# Tuning a nanobody against a Paenibacillus protein

Our target was an aminoglycoside phosphotransferase domain-containing protein from Paenibacillus.

Target sequence: MYLMISLFDDSIYGWYALDIAIAATHAVWWGSPADDRKSKNEFTKQFLKEFLTGYFKHNDLDTYWVRQIPMFMDYRNICSYFWWLNSWDGDESRLSEFQQTAITQAINLIHNGQMFDGCDIQL

Starting nanobody, numbered sequentially along the chain: EVQLQESGGGLVQAGGSLRLSCAASGRDLDFYAMGWFRQAPGKEREFVAEINEDGDSTYYADSVKGRFTISRDNAKNTVYLQMNSLKPEDTAVYYCAAKFLVEKRYDYWGQGTQVTVSS

The two are predicted to dock like this:
């Protein structure tokens, strides 16, 4: 009984960490001062440091889940690639120049086994 | 997990200076408060100095205030302890430690570096 309840509670904390990762991902997309990988990674570190410091004043989240945030950010970026391809049936000719550039970069990162820009940090 | 490696220890005459370094790997120290501790033979490990994640807040044990300075360089993933006006009482193994964000416990520790101050 209590083990099953504990497992469900842990699953809920995973969703909280995912929500934080989504917020951080959006902050990088729209708030990063430069488009290069180093600038995005540094932006993410500063954003998460400030966000989590404030978050922990009123909330608890196990360090295990906090450390998954970069992976969840990477996952969120991958999902955007699949969403764009699904939306246009994989036909790149129906994509904007911005979307075509983003998909090409995503393919290169995935092919090379690299995390997306802004996600390559270690909490 | 974060791995911490101290360096810069050695033998020095009283009144001299040493700078200890603690290089971190595996984690970005941007998310960690850092501390230095020391343990003399037969004594309990004692706190020496602490610096927050951004480097703008420091705290020192009374026995080292005005003589020791903690600093950090997050770009190099490294923390430092500048030790001036060394005394024989400062002889100890010095440990670097890391504490994640606002947590109260130091969970990650280096192997230690020996500092010996001779008269």
């Amino acid at each position: 009984m209590y083990l099953m309840i504990s497992l469900f509670d842990d699953s809920i904390y995973g969703w909280y960490a995912l929500d934080i990762a989504i917020a951080a991902t959006h902050a990088v997309w729209w708030g990063s001062p430069a488009d290069d990988r180093k600038s995005k990674n540094e932006f993410t570190k500063q954003f998460l440091k400030e966000f989590l410091t404030g978050y922990f004043k009123h909330n608890d989240l196990d360090t295990y889940w906090v450390r998954q945030i970069p992976m969840f950010m990477d996952y969120r970026n991958i999902c955007s690639y699949f969403w764009w391809l699904n939306s246009w049936d994989g036909d790149e000719s129906r994509l904007s120049e911005f979307q075509q550039t983003a998909i090409t970069q995503a393919i290169n990162l995935i092919h090379n086994g690299q995390m997306f820009d802004g996600c390559d940090i270690q909490l | 997990e974060v791995q911490l490696q101290e360096s810069g220890g050695g033998l020095v005459q009283a009144g001299g200076s040493l700078r200890l370094s603690c290089a971190a790997s595996g984690r970005d120290l941007d998310f960690y408060a850092m501390g230095w501790f020391r343990q003399a033979p037969g004594k309990e490990r004692e706190f020496v100095a602490e610096i927050n994640e951004d480097g703008d807040s420091t705290y020192y044990a009374d026995s080292v205030k005005g003589r020791f300075t903690i600093s950090r360089d997050n770009a190099k993933n490294t923390v430092y302890l500048q030790m001036n006006s060394l005394k024989p009482e400062d002889t100890a193994v010095y440990y670097c430690a890391a504490k994640f964000l606002v947590e109260k416990r130091y969970d990650y520790w280096g192997q230690g570096t020996q500092v010996t101050v001779s008269s």

Every structure here was predicted, and every effect on binding was judged from the modelled interface rather than measured.

## Step 1: L101K

We began with L101K in the binder's CDR3 loop, where leucine rested against target L52 and F56. The variant was predicted to fall far short of the parent, meaning the best design so far. It could not be placed reliably on the target, probably because a charge suited that greasy patch poorly.

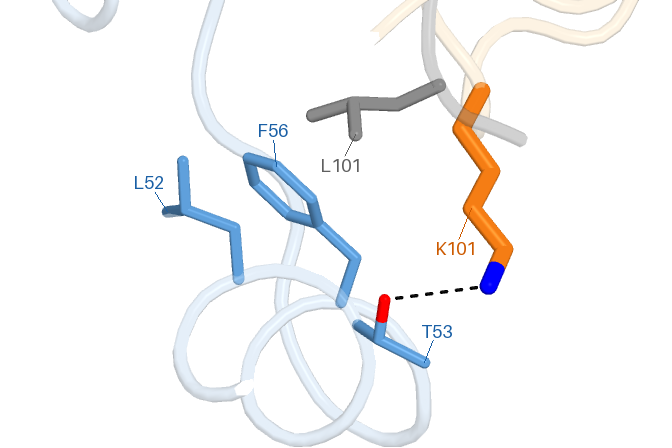
L101K, with the old side chain gray, the new one orange, and target L52, T53 and F56 blue. Only one of the repeated predictions is pictured each time, with dashes for its possible hydrogen bonds; the description keeps to bonds found in a majority of the models.

## Step 2: D28E

Consider D28E in CDR1, where aspartate touched target K45 and hydrogen-bonded to the backbone of Q122. Predicted affinity fell. Glutamate formed a salt bridge with K45 but let go of Q122, suggesting that the extra reach did not repay the lost bonds.

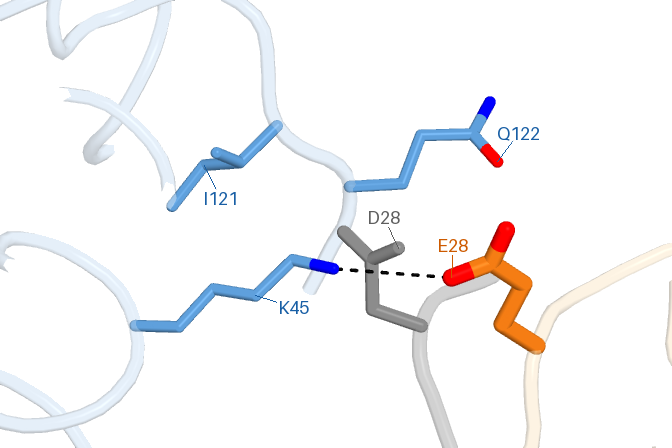
D28E beside target K45, I121 and Q122.

## Step 3: E103K

E103K reversed the charge of a residue hydrogen-bonded to target T63. With this swap, the complex was expected to be more stable, and it became the parent. Lysine lay against target F56, paired with D60 and bonded to the backbone of L61. Its greasy stem and charged tip probably both found suitable partners.

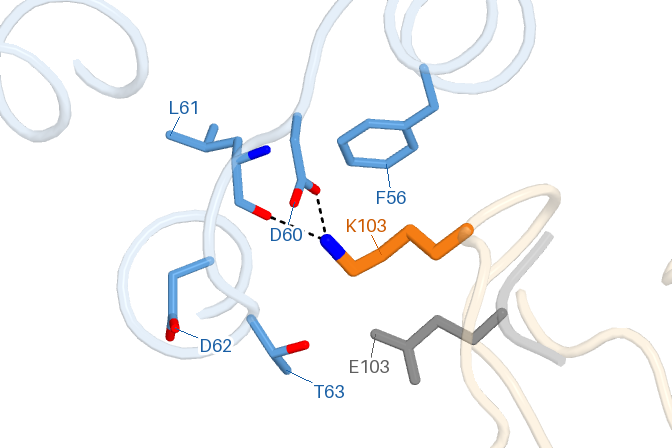
E103K among target F56, D60, L61 and T63.

## Step 4: G26E

G26E replaced a glycine that only grazed target Q122. On its own, the swap appeared neutral for predicted binding and was not kept. Glutamate found no lasting partner, which may explain the indifference.

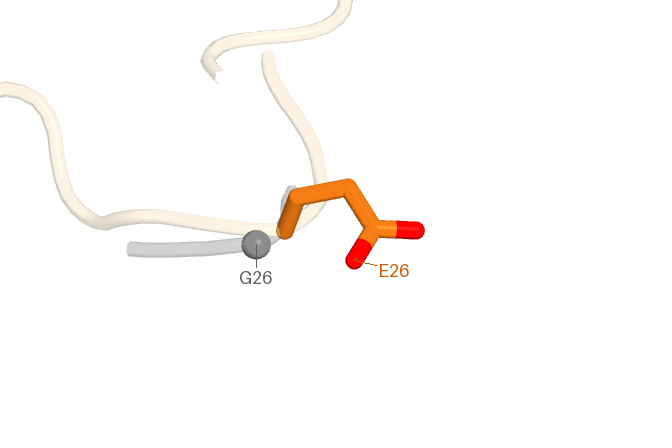
G26E, with no target residue near enough to draw.

## Step 5: K103A

K103A removed the lysine that reached target F56, D60 and L61. The computed verdict was destabilizing. Alanine held none of those contacts, supporting the idea that lysine had contributed something beyond the removal of glutamate.

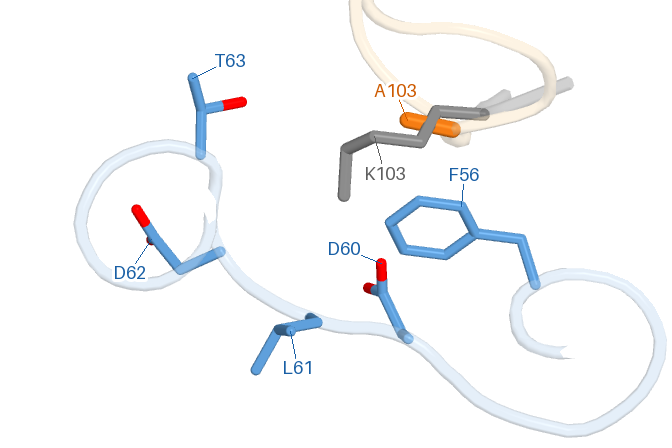
K103A near target F56, D60 and L61.

## Step 6: F100K

Next came F100K, at a ring nestled among target L52, F56, V66 and L123. In the prediction, this binder badly underperformed the parent. No trustworthy bound arrangement emerged, plausibly because burying a charge among hydrophobic residues is costly.

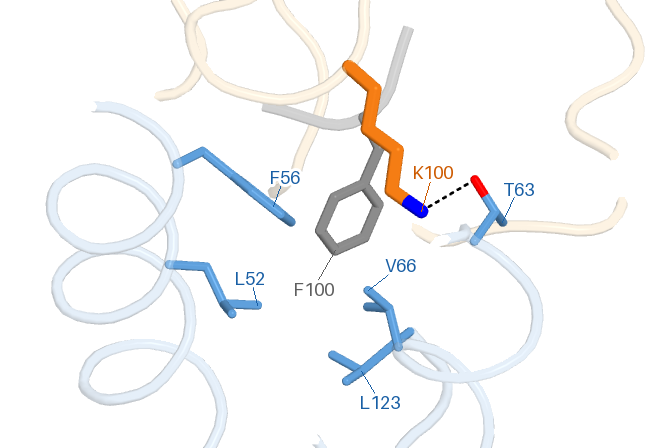
F100K with target L52, F56, V66 and L123.

## Step 7: F31Y

Take F31Y, which added a hydroxyl to a ring touching target K45, L48, K49 and L123. Modelled affinity was lower than the parent's. Tyrosine bonded to the backbone of K45 but lost L48, so accommodating the hydroxyl may have compromised hydrophobic packing.

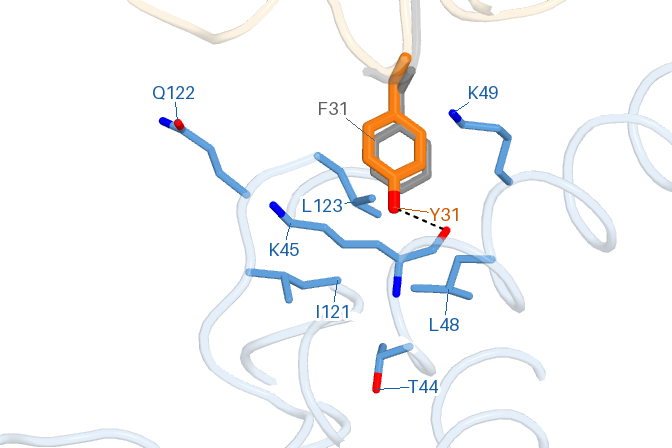
F31Y amid target K45, L48, K49 and L123.

## Step 8: F100L

F100L put leucine in place of the ring contacting target L52, F56, V66 and L123. The complex was predicted to be about as stable as before, and the parent kept phenylalanine. Leucine retained F56 and V66, while binder D107 gained a hydrogen bond to target T63. Set beside the lysine result, this suggested that hydrophobicity mattered more here than aromaticity.

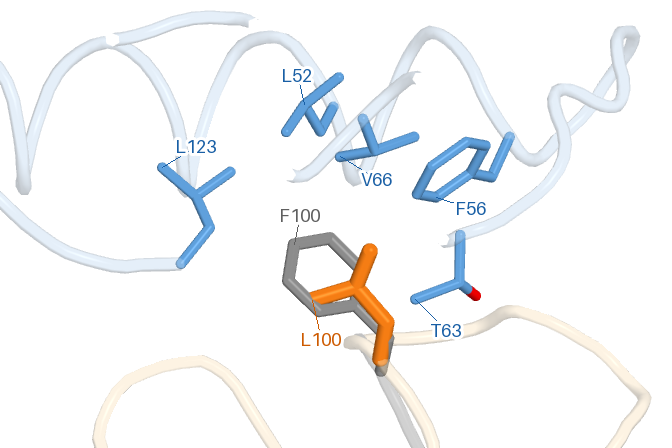
F100L facing target L52, F56, V66 and L123.

## Step 9: L101F

L101F enlarged a leucine that, in this parent, leaned on target L52. Taken alone, it appeared to favor binding in the model and was carried forward. Phenylalanine reached target K49 as well as L52, and binder V102 also picked up L52. The broader ring probably covered this stretch of helix more fully.

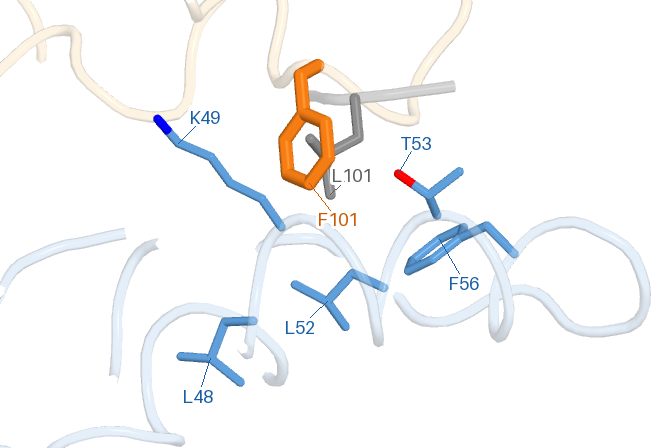
L101F alongside target K49, L52, T53 and F56.

## Step 10: F101W

F101W put a still larger ring where phenylalanine met target K49 and L52. The predicted effect was destabilizing. Tryptophan kept both contacts and hydrogen-bonded to target T53, but binder V102 lost L52. The added bulk may have disturbed its neighbor's fit.

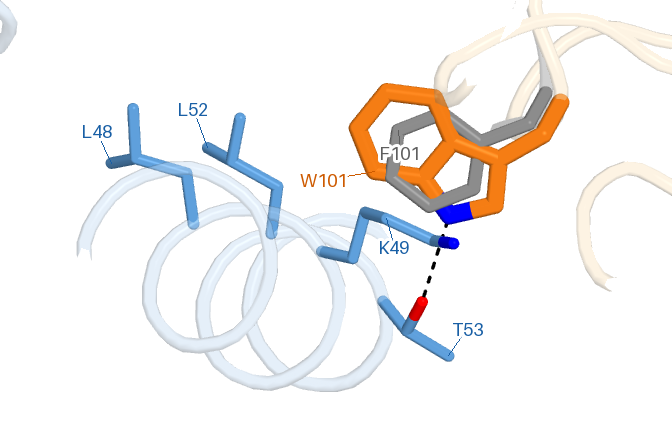
F101W next to target K49, L52 and T53.

## Step 11: F101Y

F101Y added a hydroxyl to that same ring against target K49 and L52. This binder was predicted to underperform the parent. Tyrosine made hydrogen bonds to target T53 and the K49 backbone, yet both it and binder V102 lost L52. As at binder position 31, polar bonds seemed a poor trade for hydrophobic contact.

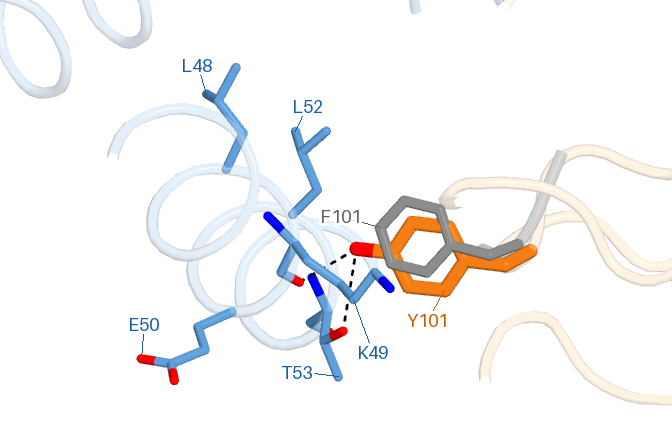
F101Y beside target K49, L52 and T53.

## Step 12: V102F

Now consider V102F, at a valine touching target L52 and F56. Computed affinity dropped. The ring took up target F56 and V66, while binder F100 lost V66 and binder K103 lost F56. It apparently competed for surface its neighbors already used.

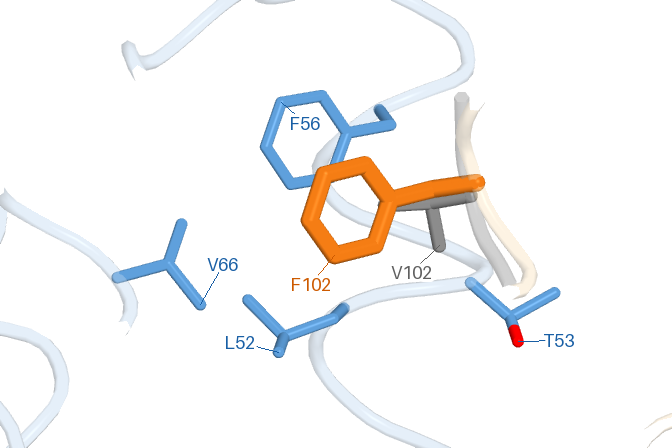
V102F among target L52, F56 and V66.

## Step 13: F31A/Y108F

F31A/Y108F changed two loops together. Binder F31 had touched target K45, L48, K49, Q122 and L123, and binder Y108 had hydrogen-bonded to target R67. With both swaps, the complex was expected to be far less stable, and its geometry was left uncertain. Losing the ring, the hydroxyl or both could have been responsible.

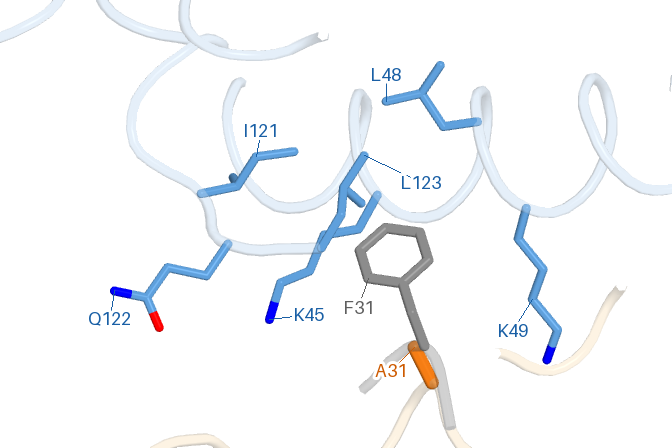
F31A with target K45, L48, K49, Q122 and L123.

## Step 14: R27E

R27E reversed the charge of an arginine lying against the likewise positive target R67. By itself, the swap was predicted to disfavor binding. Glutamate did form a salt bridge with R67, so the contacts did not explain the decline.

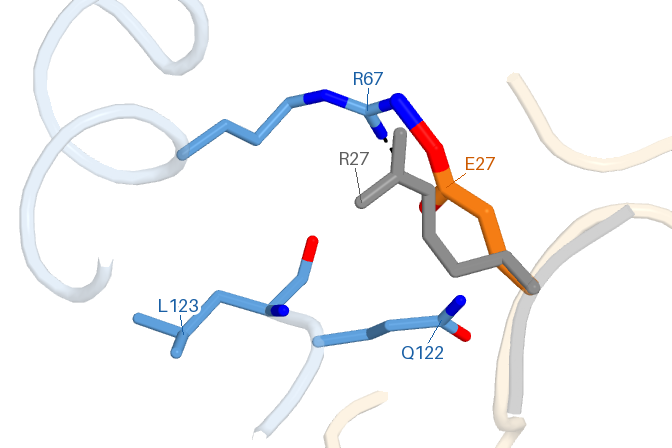
R27E near target R67, Q122 and L123.

## Step 15: D30P

D30P replaced an aspartate that paired with target K45 and used its backbone to bond to K49. The modelled verdict was weaker binding. Proline preserved the backbone bond but gave up the salt bridge. That loss, or a stiffer loop, may have been the cost, even though binder D28 now paired with K45.

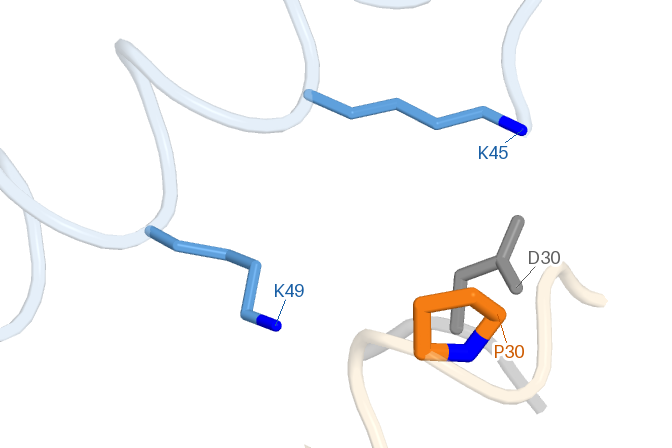
D30P facing target K45 and K49.

## Step 16: D54A

D54A took us to CDR2, where aspartate formed a salt bridge with target K49. The variant trailed the parent in predicted binding. Alanine made no persistent contact, and binder Y108 lost its bond to target R67. The missing charge pair was the simplest explanation.

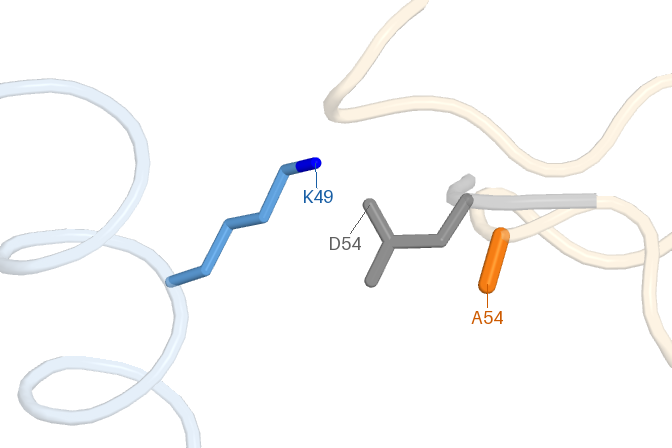
D54A beside target K49.

## Step 17: R27Y

Take R27Y, another swap of the arginine pressed against target R67. Relative to the parent, predicted affinity was lowered. Tyrosine left R67 and merely brushed target Q122, so it may have relieved the repulsion without supplying a useful contact.

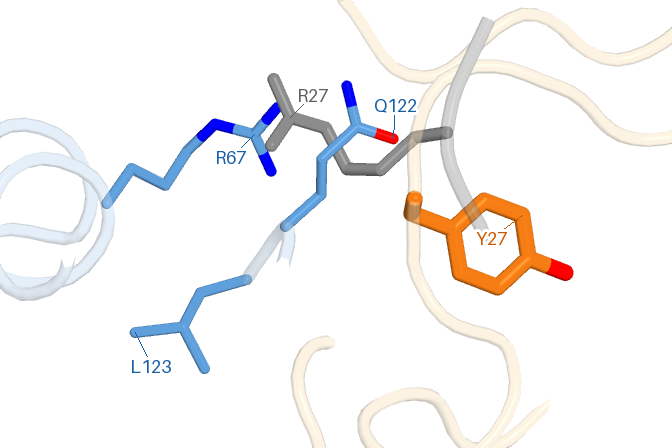
R27Y with target R67, Q122 and L123.

## Step 18: R27V/Y32W

R27V/Y32W replaced both the arginine beside target R67 and a tyrosine that bonded to R67 and touched target L123. With this pair, the complex was predicted to be more stable, and both swaps were kept.

The backbone of binder V27 bonded to target Q122, while binder W32 lay against target T63 and bonded to the L123 backbone. Binder G26 gained a backbone bond to R67 as binder Y108 lost its own bond there, and binder D28 engaged target K45 and the L123 backbone. CDR1 may have settled more snugly, although neither swap could be credited alone.

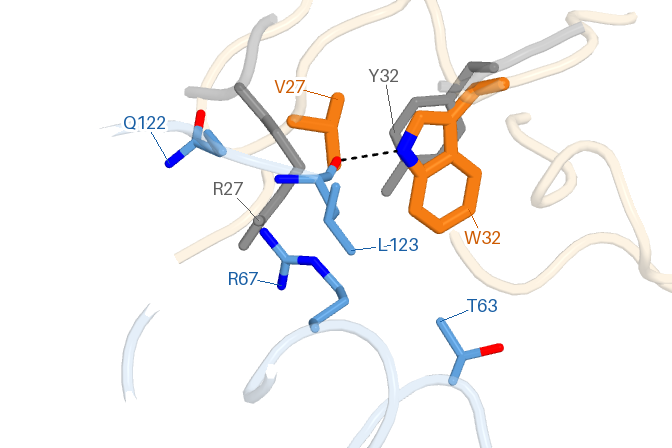
R27V/Y32W among target T63, R67, Q122 and L123.

## What this target wanted

The best design carried R27V/Y32W/L101F/E103K. Its predicted binding was far better than the starting nanobody's, with moderate confidence in the interface.

Final sequence: EVQLQESGGGLVQAGGSLRLSCAASGVDLDFWAMGWFRQAPGKEREFVAEINEDGDSTYYADSVKGRFTISRDNAKNTVYLQMNSLKPEDTAVYYCAAKFFVKKRYDYWGQGTQVTVSS

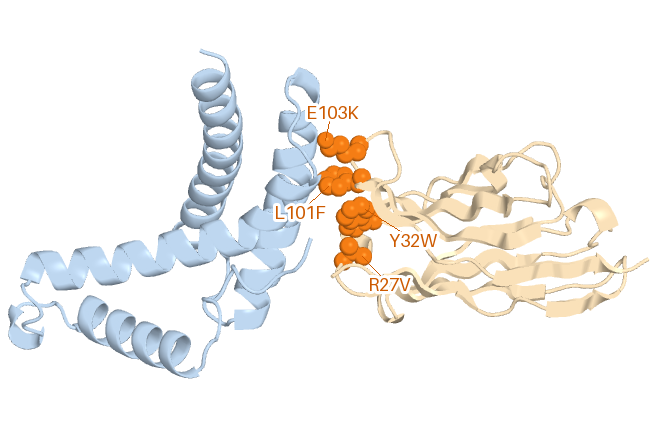
The whole final complex, with the target pale blue, the binder pale orange and the changed side chains as orange spheres.

So what should you take away? The predictions favored hydrophobic CDR3 residues over target L52, F56 and V66: phenylalanine or leucine at binder position 100, phenylalanine at 101 and a compact valine at 102. Beside them, they favored lysine at 103, reaching target D60.

Elsewhere on the binder, they favored phenylalanine at 31 and aspartates at 28, 30 and 54, facing target K45 and K49. Valine at 27 and tryptophan at 32 were supported only as a pair.

The predictions argued against lysine at binder positions 100 or 101, tyrosine at 31 or 101, oversized rings at 101 or 102, and stripping the charges from 30, 54 or 103. Above all, they favored preserving hydrophobic packing over trading it for a new hydrogen bond.